Engineer: The target is a mobile element protein from Flavobacteriales, possibly just one domain of it: MNNYQTSDKLREMRLNAMAELHTQYMKSKENHNLTTDEYLALLVDHEWEDRQNKKIDRLYKTAYFRQRLL

The starting nanobody, numbered sequentially along its chain: QVQLVESGGGSVQAGGSLRLSCAASGSTSSINVMAWFRQAPGKGREGVAVIYRFPITSDAVKGRFTISQDNAKNTLYLQMNSLKPEDTAMYYCAASSSSRLFLVFLGGTGDVYWGQGTQVTVSS

The two are predicted to dock like this:
């Protein structure tokens, strides 16, 4: 079983930011001193922030297009 | 805009201690993650310690370096004990509004604020 199957499944589930962080963590081969809960928190925080930023971007584009149609 | 200024560097014999400080100014309310990096001559910049919800240190300095933060003063600290010649490097403070700094700490890429650096020299 290759080490990147988890990242591939995360991308298939549309959790791309989480997949990015997990892939980089596996590549580093360092900082394995994180607890399971700590590592999970980092993954979730990263995906959550990405989704909030994309939501803000969509709202900005919607407001921009409405302004131009007036 | 954020400005980061490091201090506390210097020369010390192996086994000694130093304490680095990083003062943040400007739009500091946007800072969510802070870290220390270092760059030795002829090498790339590497992560040393990062603090967000909890401190994380690199394997190279685990047990010897401690990262801490004073939110009231917008100041990041690095306590360096049991210093070795291998710790000789320019030490940089970094900050970000984003968990992207964790990717940079792990060797990835991303935009972060950098300080100018403070030199640490450890002689045998």
């Amino acid at each position: 079983m290759n080490n990147y199957q988890t990242s591939d499944k995360l991308r298939e589930m549309r959790l791309n930011a989480m997949a990015e962080l997990h892939t980089q963590y596996m590549k580093s081969k360092e900082n394995h001193n994180l607890t399971t809960d700590e590592y999970l928190a980092l993954l979730v925080d990263h995906e959550w922030e990405d989704r909030q930023n994309k939501k803000i971007d969509r709202l900005y584009k919607t407001a921009y297009f409405r302004q131009r149609l007036l | 805009q954020v400005q980061l200024v490091e201090s506390g560097g210097g020369s010390v014999q192996a086994g000694g201690s130093l304490r680095l400080s990083c003062a943040a100014s400007g739009s500091t309310s946007s800072i969510n993650v802070m870290a220390w990096f270092r760059q030795a001559p002829g090498k790339g910049r590497e992560g040393v310690a990062v603090i967000y919800r909890f401190p994380i240190t690199s394997d190279a300095v685990k047990g010897r370096f401690t990262i801490s933060q004073d939110n009231a003063k917008n100041t990041l600290y690095l306590q360096m004990n049991s210093l070795k010649p291998e710790d000789t490097a320019m030490y940089y403070c970094a900050a970000s509004s984003s968990s992207r700094l964790f990717l940079v700490f792990l060797g990835g890429t991303g935009d972060v604020y950098w300080g100018q650096g403070t030199q640490v020299t450890v002689s045998s």

Analyst: All the structures and changes in binding here are computed, not measured.

Engineer: I'm thinking about p.Val33Thr, p.Ser99Pro, p.Arg100Ser and p.Phe105Leu for the binder. Worth it?

Analyst: Probably not; binding is predicted to fall sharply. In the starting CDR3, Ser99 hydrogen-bonds to the target's His46 and Glu49, and Arg100 forms a salt bridge with target Glu20. Binder residues Val33 and Phe105 make no steady contact. The variant can't be placed reliably, but proline lacks a hydroxyl and a backbone NH, and serine lacks arginine's charge, so lost polar contacts are a plausible cause.

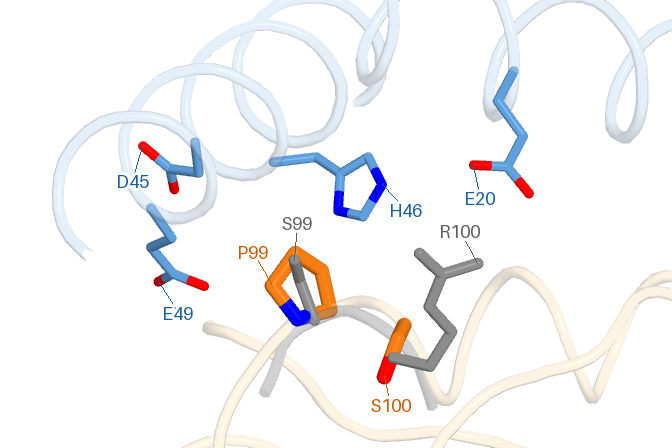
Edits p.Ser99Pro and p.Arg100Ser near target Glu20, His46 and Glu49, with old side chains gray, new ones orange and target residues blue. In every panel, a dashed line is a polar contact in that particular model; the text follows the consensus of the predictions, so the two can differ.

Engineer: Say what p.Ser58Asn, p.Phe102Met, p.Leu103Gly and p.Leu106Gln do to the interaction.

Analyst: They loosen it greatly in the prediction, leaving no dependable pose. In the working design, Phe102 rests on target Leu42, Leu103 on target Glu20, Leu21, Gln24 and His46, and Leu106 on target Gln24, Tyr25 and Ser28. Ser58 only grazes the target. Glycine and glutamine probably strip away useful hydrophobic cover.

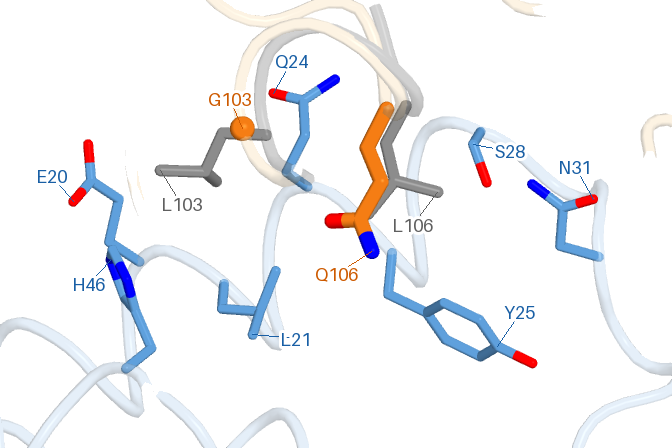
Edits p.Leu106Gln and p.Leu103Gly, overlaid on the earlier pose, near target Leu21, Gln24 and Tyr25.

Engineer: What happens if we go with p.Ser98Tyr and p.Arg100Tyr?

Analyst: Predicted binding gets weaker, and the pose is uncertain. The binder's Ser98 just brushes target Glu49, so a large ring may not fit there. Tyrosine also can't reproduce Arg100's salt bridge to target Glu20. Either could matter.

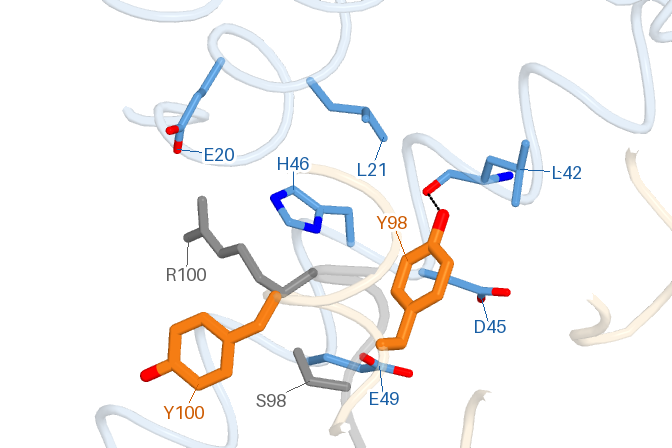
Edits p.Ser98Tyr and p.Arg100Tyr with target Glu20, His46 and Glu49.

Engineer: Do p.Tyr52Arg, p.Phe54Asp, p.Thr57Ser and p.Ser58Thr reduce binding?

Analyst: Yes, the predicted reduction is large, with no trustworthy pose. In CDR2, Tyr52 lies against target Asp45 and Phe54 against target Glu38 and Leu42, while Thr57 and Ser58 hardly reach the surface. Both rings go, and the new aspartate may be repelled by target Glu38.

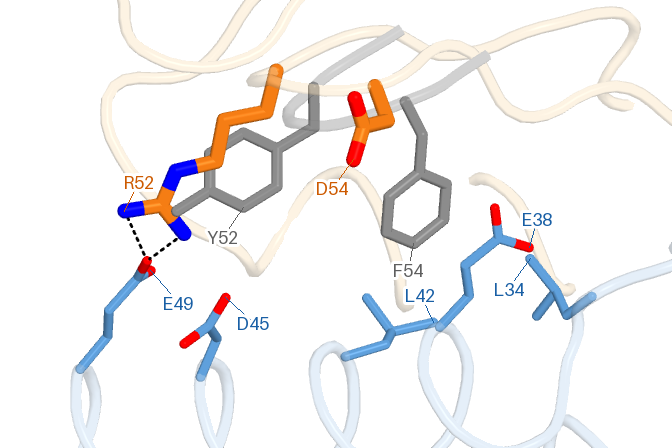
Edits p.Tyr52Arg and p.Phe54Asp near target Glu38, Leu42 and Asp45.

Engineer: Would p.Tyr52Lys, p.Ile56Val, p.Ser99Asp and p.Leu106Asn be worth making?

Analyst: Probably not; binding is expected to drop, and no clear pose emerges. The binder gives up Tyr52's ring and Leu106's hydrophobic side chain, and trims Ile56, which touches target Leu34 and Leu42. Aspartate at 99 would also face the like charge of target Glu49. Their individual effects can't be separated.

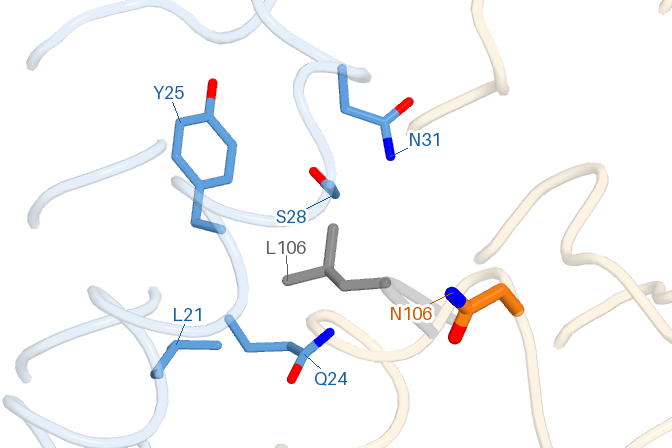
Edit p.Leu106Asn, overlaid on the earlier pose, near target Gln24, Tyr25 and Ser28.

Engineer: Tell me what p.Ser99Thr and p.Gly107Phe do to the interaction.

Analyst: They're predicted to loosen it severely, and the binder's placement is unresolved. Threonine keeps the hydroxyl that Ser99 offers target His46 and Glu49. Gly107 skims target Gln24, and phenylalanine there is the more drastic change, which could crowd or reshape the loop.

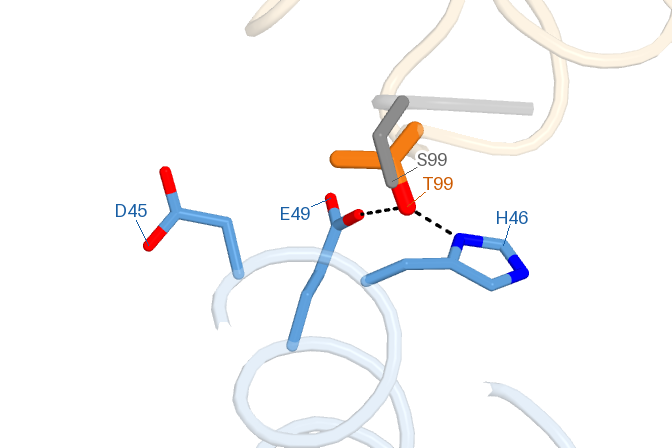
Edit p.Ser99Thr beside target Asp45, His46 and Glu49.

Engineer: What happens to binding with p.Phe54Arg and p.Leu103Tyr?

Analyst: Nothing really; the prediction is roughly unchanged. Arg54 loses phenylalanine's contact with target Leu42 but makes a salt bridge to target Glu38 and a hydrogen bond to the backbone of target Asn33. Tyr103 covers the same residues leucine does. Elsewhere, the binder's Tyr52 gains a hydrogen bond to target Asp45, while Arg100 loses its salt bridge. These may cancel out, and we keep the starting design.

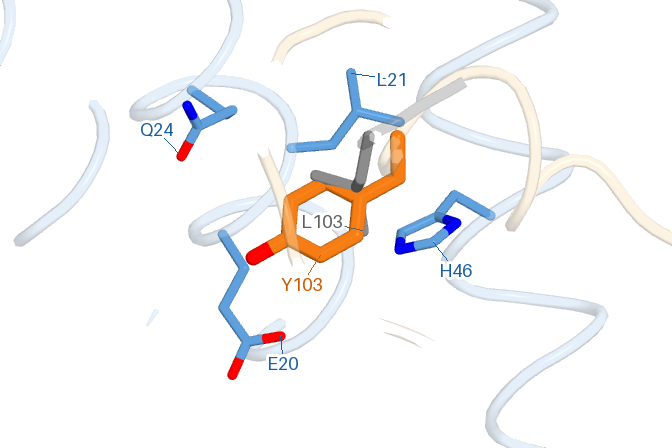
Edit p.Leu103Tyr among target Glu20, Leu21, Gln24 and His46.

Engineer: Do p.Ile56Leu, p.Leu103Val, p.Phe105Arg and p.Gly107Arg weaken binding?

Analyst: Yes, considerably, according to the prediction, and no pose is convincing. Leucine reshapes the side chain that meets target Leu34 and Leu42, and valine at 103 may be too short to reach target Leu21. The arginines add bulk and charge where the binder has little contact. Any of these could contribute.

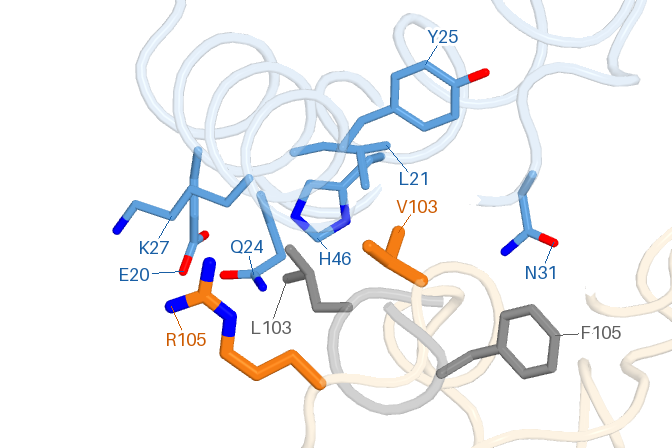
Edits p.Leu103Val and p.Phe105Arg, overlaid on the earlier pose, near target Leu21, Gln24 and Lys27.

Engineer: How about p.Arg53Asn, p.Ser58Arg, p.Asp59Tyr and p.Ser98Thr? Worth it?

Analyst: Probably not; predicted binding falls. Asn53 loses arginine's salt bridge to target Asp45, Arg58 finds no steady partner, and Thr98 still only brushes target Glu49. Tyr59 trades aspartate's contacts with target Glu30, including a like-charge pairing, for contact with target His32 and a hydrogen bond to target Asn31's backbone.

The pose also shifts. The binder's Phe102 takes over from Ile56 at target Leu34, Arg100's salt bridge breaks, and Leu106 loses its backbone hydrogen bond to target Gln24. The losses apparently outweigh the gains.

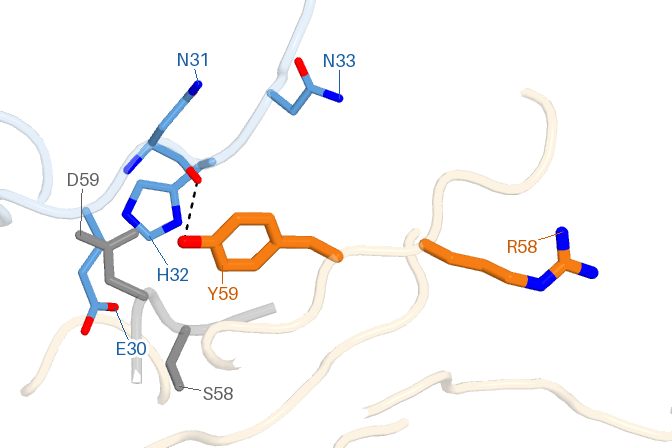
Edits p.Asp59Tyr and p.Ser58Arg near target Glu30, Asn31 and His32, with the old binder overlaid on the new pose.

Engineer: Say what p.Leu103Gln and p.Gly108Thr do to the interaction.

Analyst: They loosen the modelled interaction and leave the pose in doubt. Glutamine puts a polar amide where Leu103 meets target Leu21, which may suit that spot poorly. Threonine could also restrict the loop at Gly108, which only skims target Gln24.

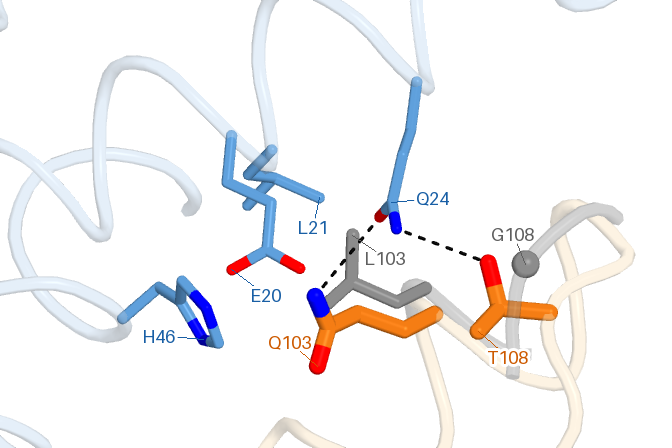
Edits p.Leu103Gln and p.Gly108Thr near target Leu21, Gln24 and His46.

Engineer: What if we go with p.Ile56Leu and p.Arg100Lys?

Analyst: Binding is expected to weaken. Leu56 keeps contact with target Leu34 but loses Leu42, as does the binder's Phe54. Lys100 misses the salt bridge to target Glu20 and only grazes His46. The binder's Tyr52 gains its hydrogen bond to target Asp45, but that seems insufficient. Even conservative swaps can change what a side chain reaches.

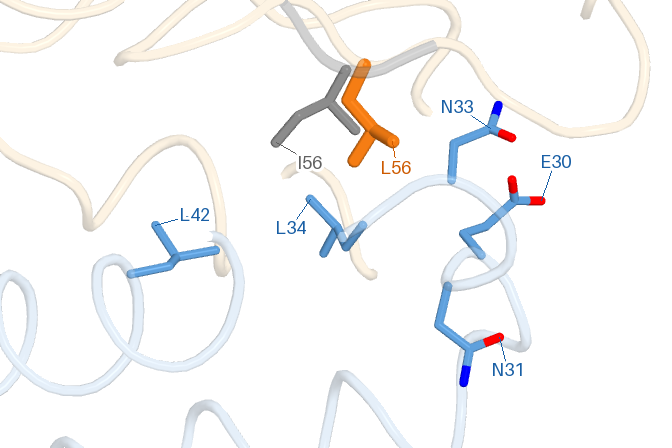
Edit p.Ile56Leu with target Asn33, Leu34 and Leu42.

Engineer: Do p.Asn32Lys, p.Ser58Ala, p.Ser99Val and p.Gly110Ala reduce binding?

Analyst: Yes, a reduction is predicted. In CDR1, Lys32 makes a salt bridge to target Glu49 where asparagine has no steady contact, and the alanines change little. Val99 sits against target His46 and Glu49 and keeps the backbone hydrogen bond, but loses serine's side-chain hydrogen bonds. The binder's Tyr52 again bonds to target Asp45, and Arg100 lets go of target Glu20. The missing hydroxyl is a plausible cost.

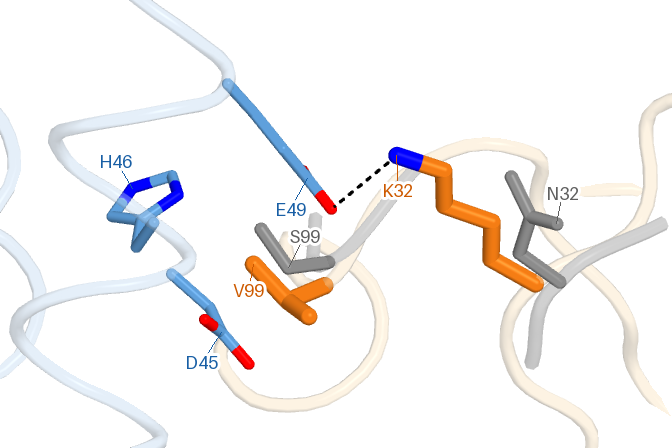
Edits p.Ser99Val and p.Asn32Lys near target Asp45, His46 and Glu49.

Engineer: I'm considering p.Thr57Pro and p.Ser99Arg. Worth it?

Analyst: Probably not; computed binding declines, with no reliable placement. Arginine's charge might suit target Glu49, but it may be too long for the space Ser99 occupies. Proline could also distort CDR2 where Thr57 lightly touches target Asn33.

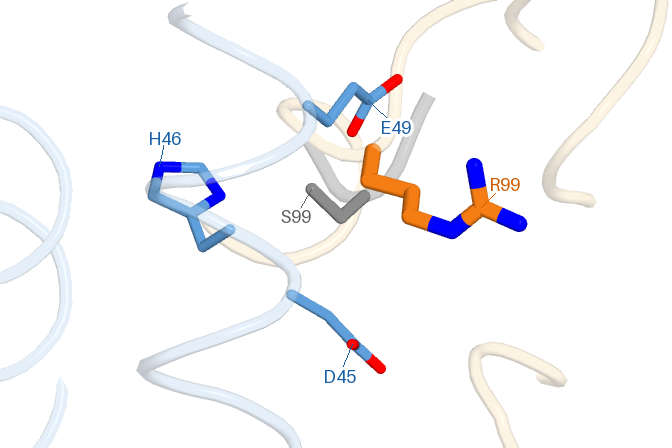
Edit p.Ser99Arg beside target Asp45, His46 and Glu49.

Engineer: Describe what p.Ser99Thr and p.Phe105Tyr do to the interaction.

Analyst: They're predicted to tighten it, and both enter the working design. Thr99 keeps serine's hydrogen bonds to target His46 and Glu49 and now also nestles against them. Tyr105 lies against target His32 and hydrogen-bonds to it, where phenylalanine has no steady contact. The binder's Tyr52 bonds to target Asp45, and Phe54 reaches target Ala41.

Both new residues combine a hydroxyl with nonpolar surface, though their shares of the gain are unknown. This also points to p.Gly107Phe as the likelier problem in the earlier step with p.Ser99Thr.

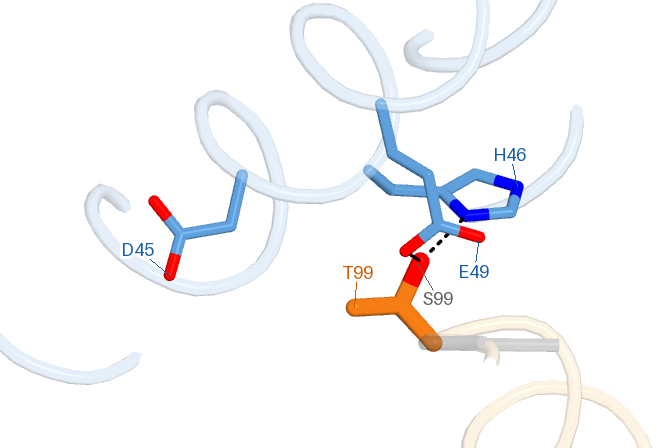
Edit p.Ser99Thr with target Asp45, His46 and Glu49.

Engineer: What happens if we add p.Ser58Ala and p.Leu103Met?

Analyst: Predicted binding improves, so both are carried forward. Met103 touches target Glu20, Leu21 and Gln24, just as leucine does. Ala58 remains at the fringe, brushing target Asn33 as well as Glu30 and His32. The binder's Thr57 gains a hydrogen bond to target Asn33, which may help, but the edited residues' own contacts don't explain the gain.

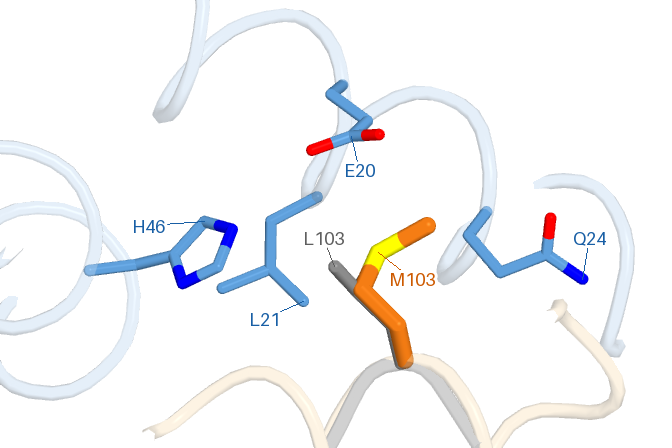
Edit p.Leu103Met among target Glu20, Leu21, Gln24 and His46.

Engineer: Do p.Asn32Lys, p.Ile56Val, p.Met103Leu and p.Leu106Phe reduce binding?

Analyst: No, they're predicted to increase it, and all are kept. Lys32 again forms a salt bridge with target Glu49, this time with a hydroxyl at binder position 99. Phe106 loses leucine's backbone hydrogen bond to target Gln24, but still covers target Gln24, Tyr25 and His32 and extends to Leu21 and Leu42.

Val56 keeps target Leu34 and swaps Leu42 for His32, while the restored Leu103 touches target Glu20 and Leu21 but not Gln24. The binder's Arg100 gains target His46, and Phe54 loses target Ala41 and Leu42. The broader ring and new charge pair may drive the gain, though neither is isolated.

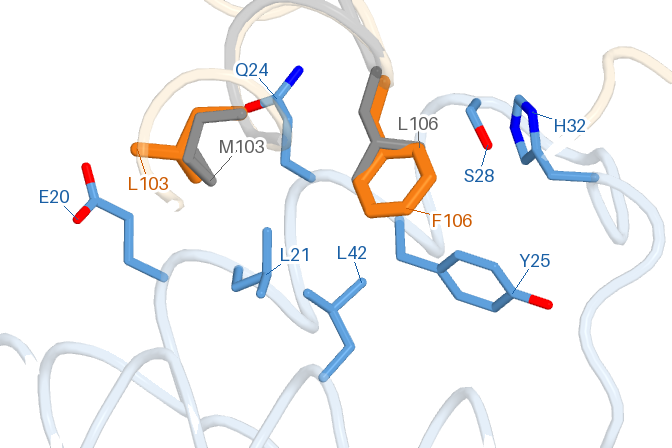
Edits p.Leu106Phe and p.Met103Leu near target Leu21, Gln24, Tyr25, His32 and Leu42.

Engineer: Which design comes out best overall?

Analyst: This last one, with a confidently modelled interface and far better predicted binding than the start. It carries p.Asn32Lys, p.Ile56Val, p.Ser58Ala, p.Ser99Thr, p.Phe105Tyr and p.Leu106Phe: QVQLVESGGGSVQAGGSLRLSCAASGSTSSIKVMAWFRQAPGKGREGVAVIYRFPVTADAVKGRFTISQDNAKNTLYLQMNSLKPEDTAMYYCAASSSTRLFLVYFGGTGDVYWGQGTQVTVSS

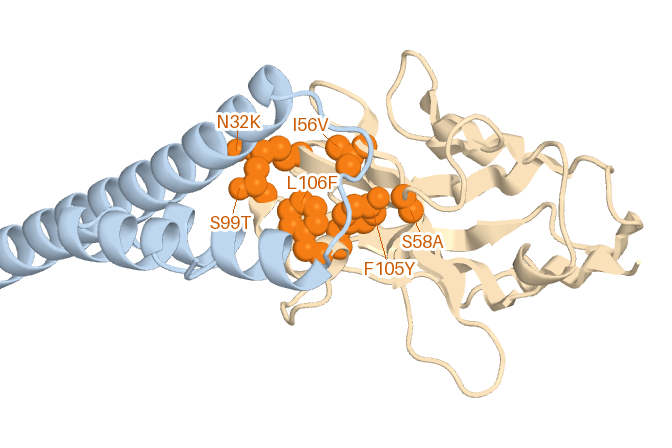
The whole final complex, with the target pale blue, the binder pale orange and side chains differing from the start as orange spheres.

Engineer: So what does this target want from a binder?

Analyst: The predictions favor a hydrophobic core with well-placed polar partners. The binder's Phe102, Leu103 and Phe106 together cover target Leu21, Tyr25 and Leu42, and position 103 also accepts methionine or tyrosine. Binder Phe54 and Val56 cover target Leu34.

On the target's acidic helical surface, they favor binder Lys32 at Glu49, Arg53 and Tyr52 at Asp45, and Arg100 at Glu20. Binder position 99 suits a small hydroxyl side chain facing target His46 and Glu49. Binder Tyr105, Thr57 and Asp59 hydrogen-bond to the target loop from Glu30 to Asn33.

Most edits come in groups, so the warnings are tentative. The predictions argue against losing the hydroxyl at binder position 99, shrinking 103, putting polar amides at 103 or 106, replacing Tyr52 with a charged residue, and adding bulk at Gly107.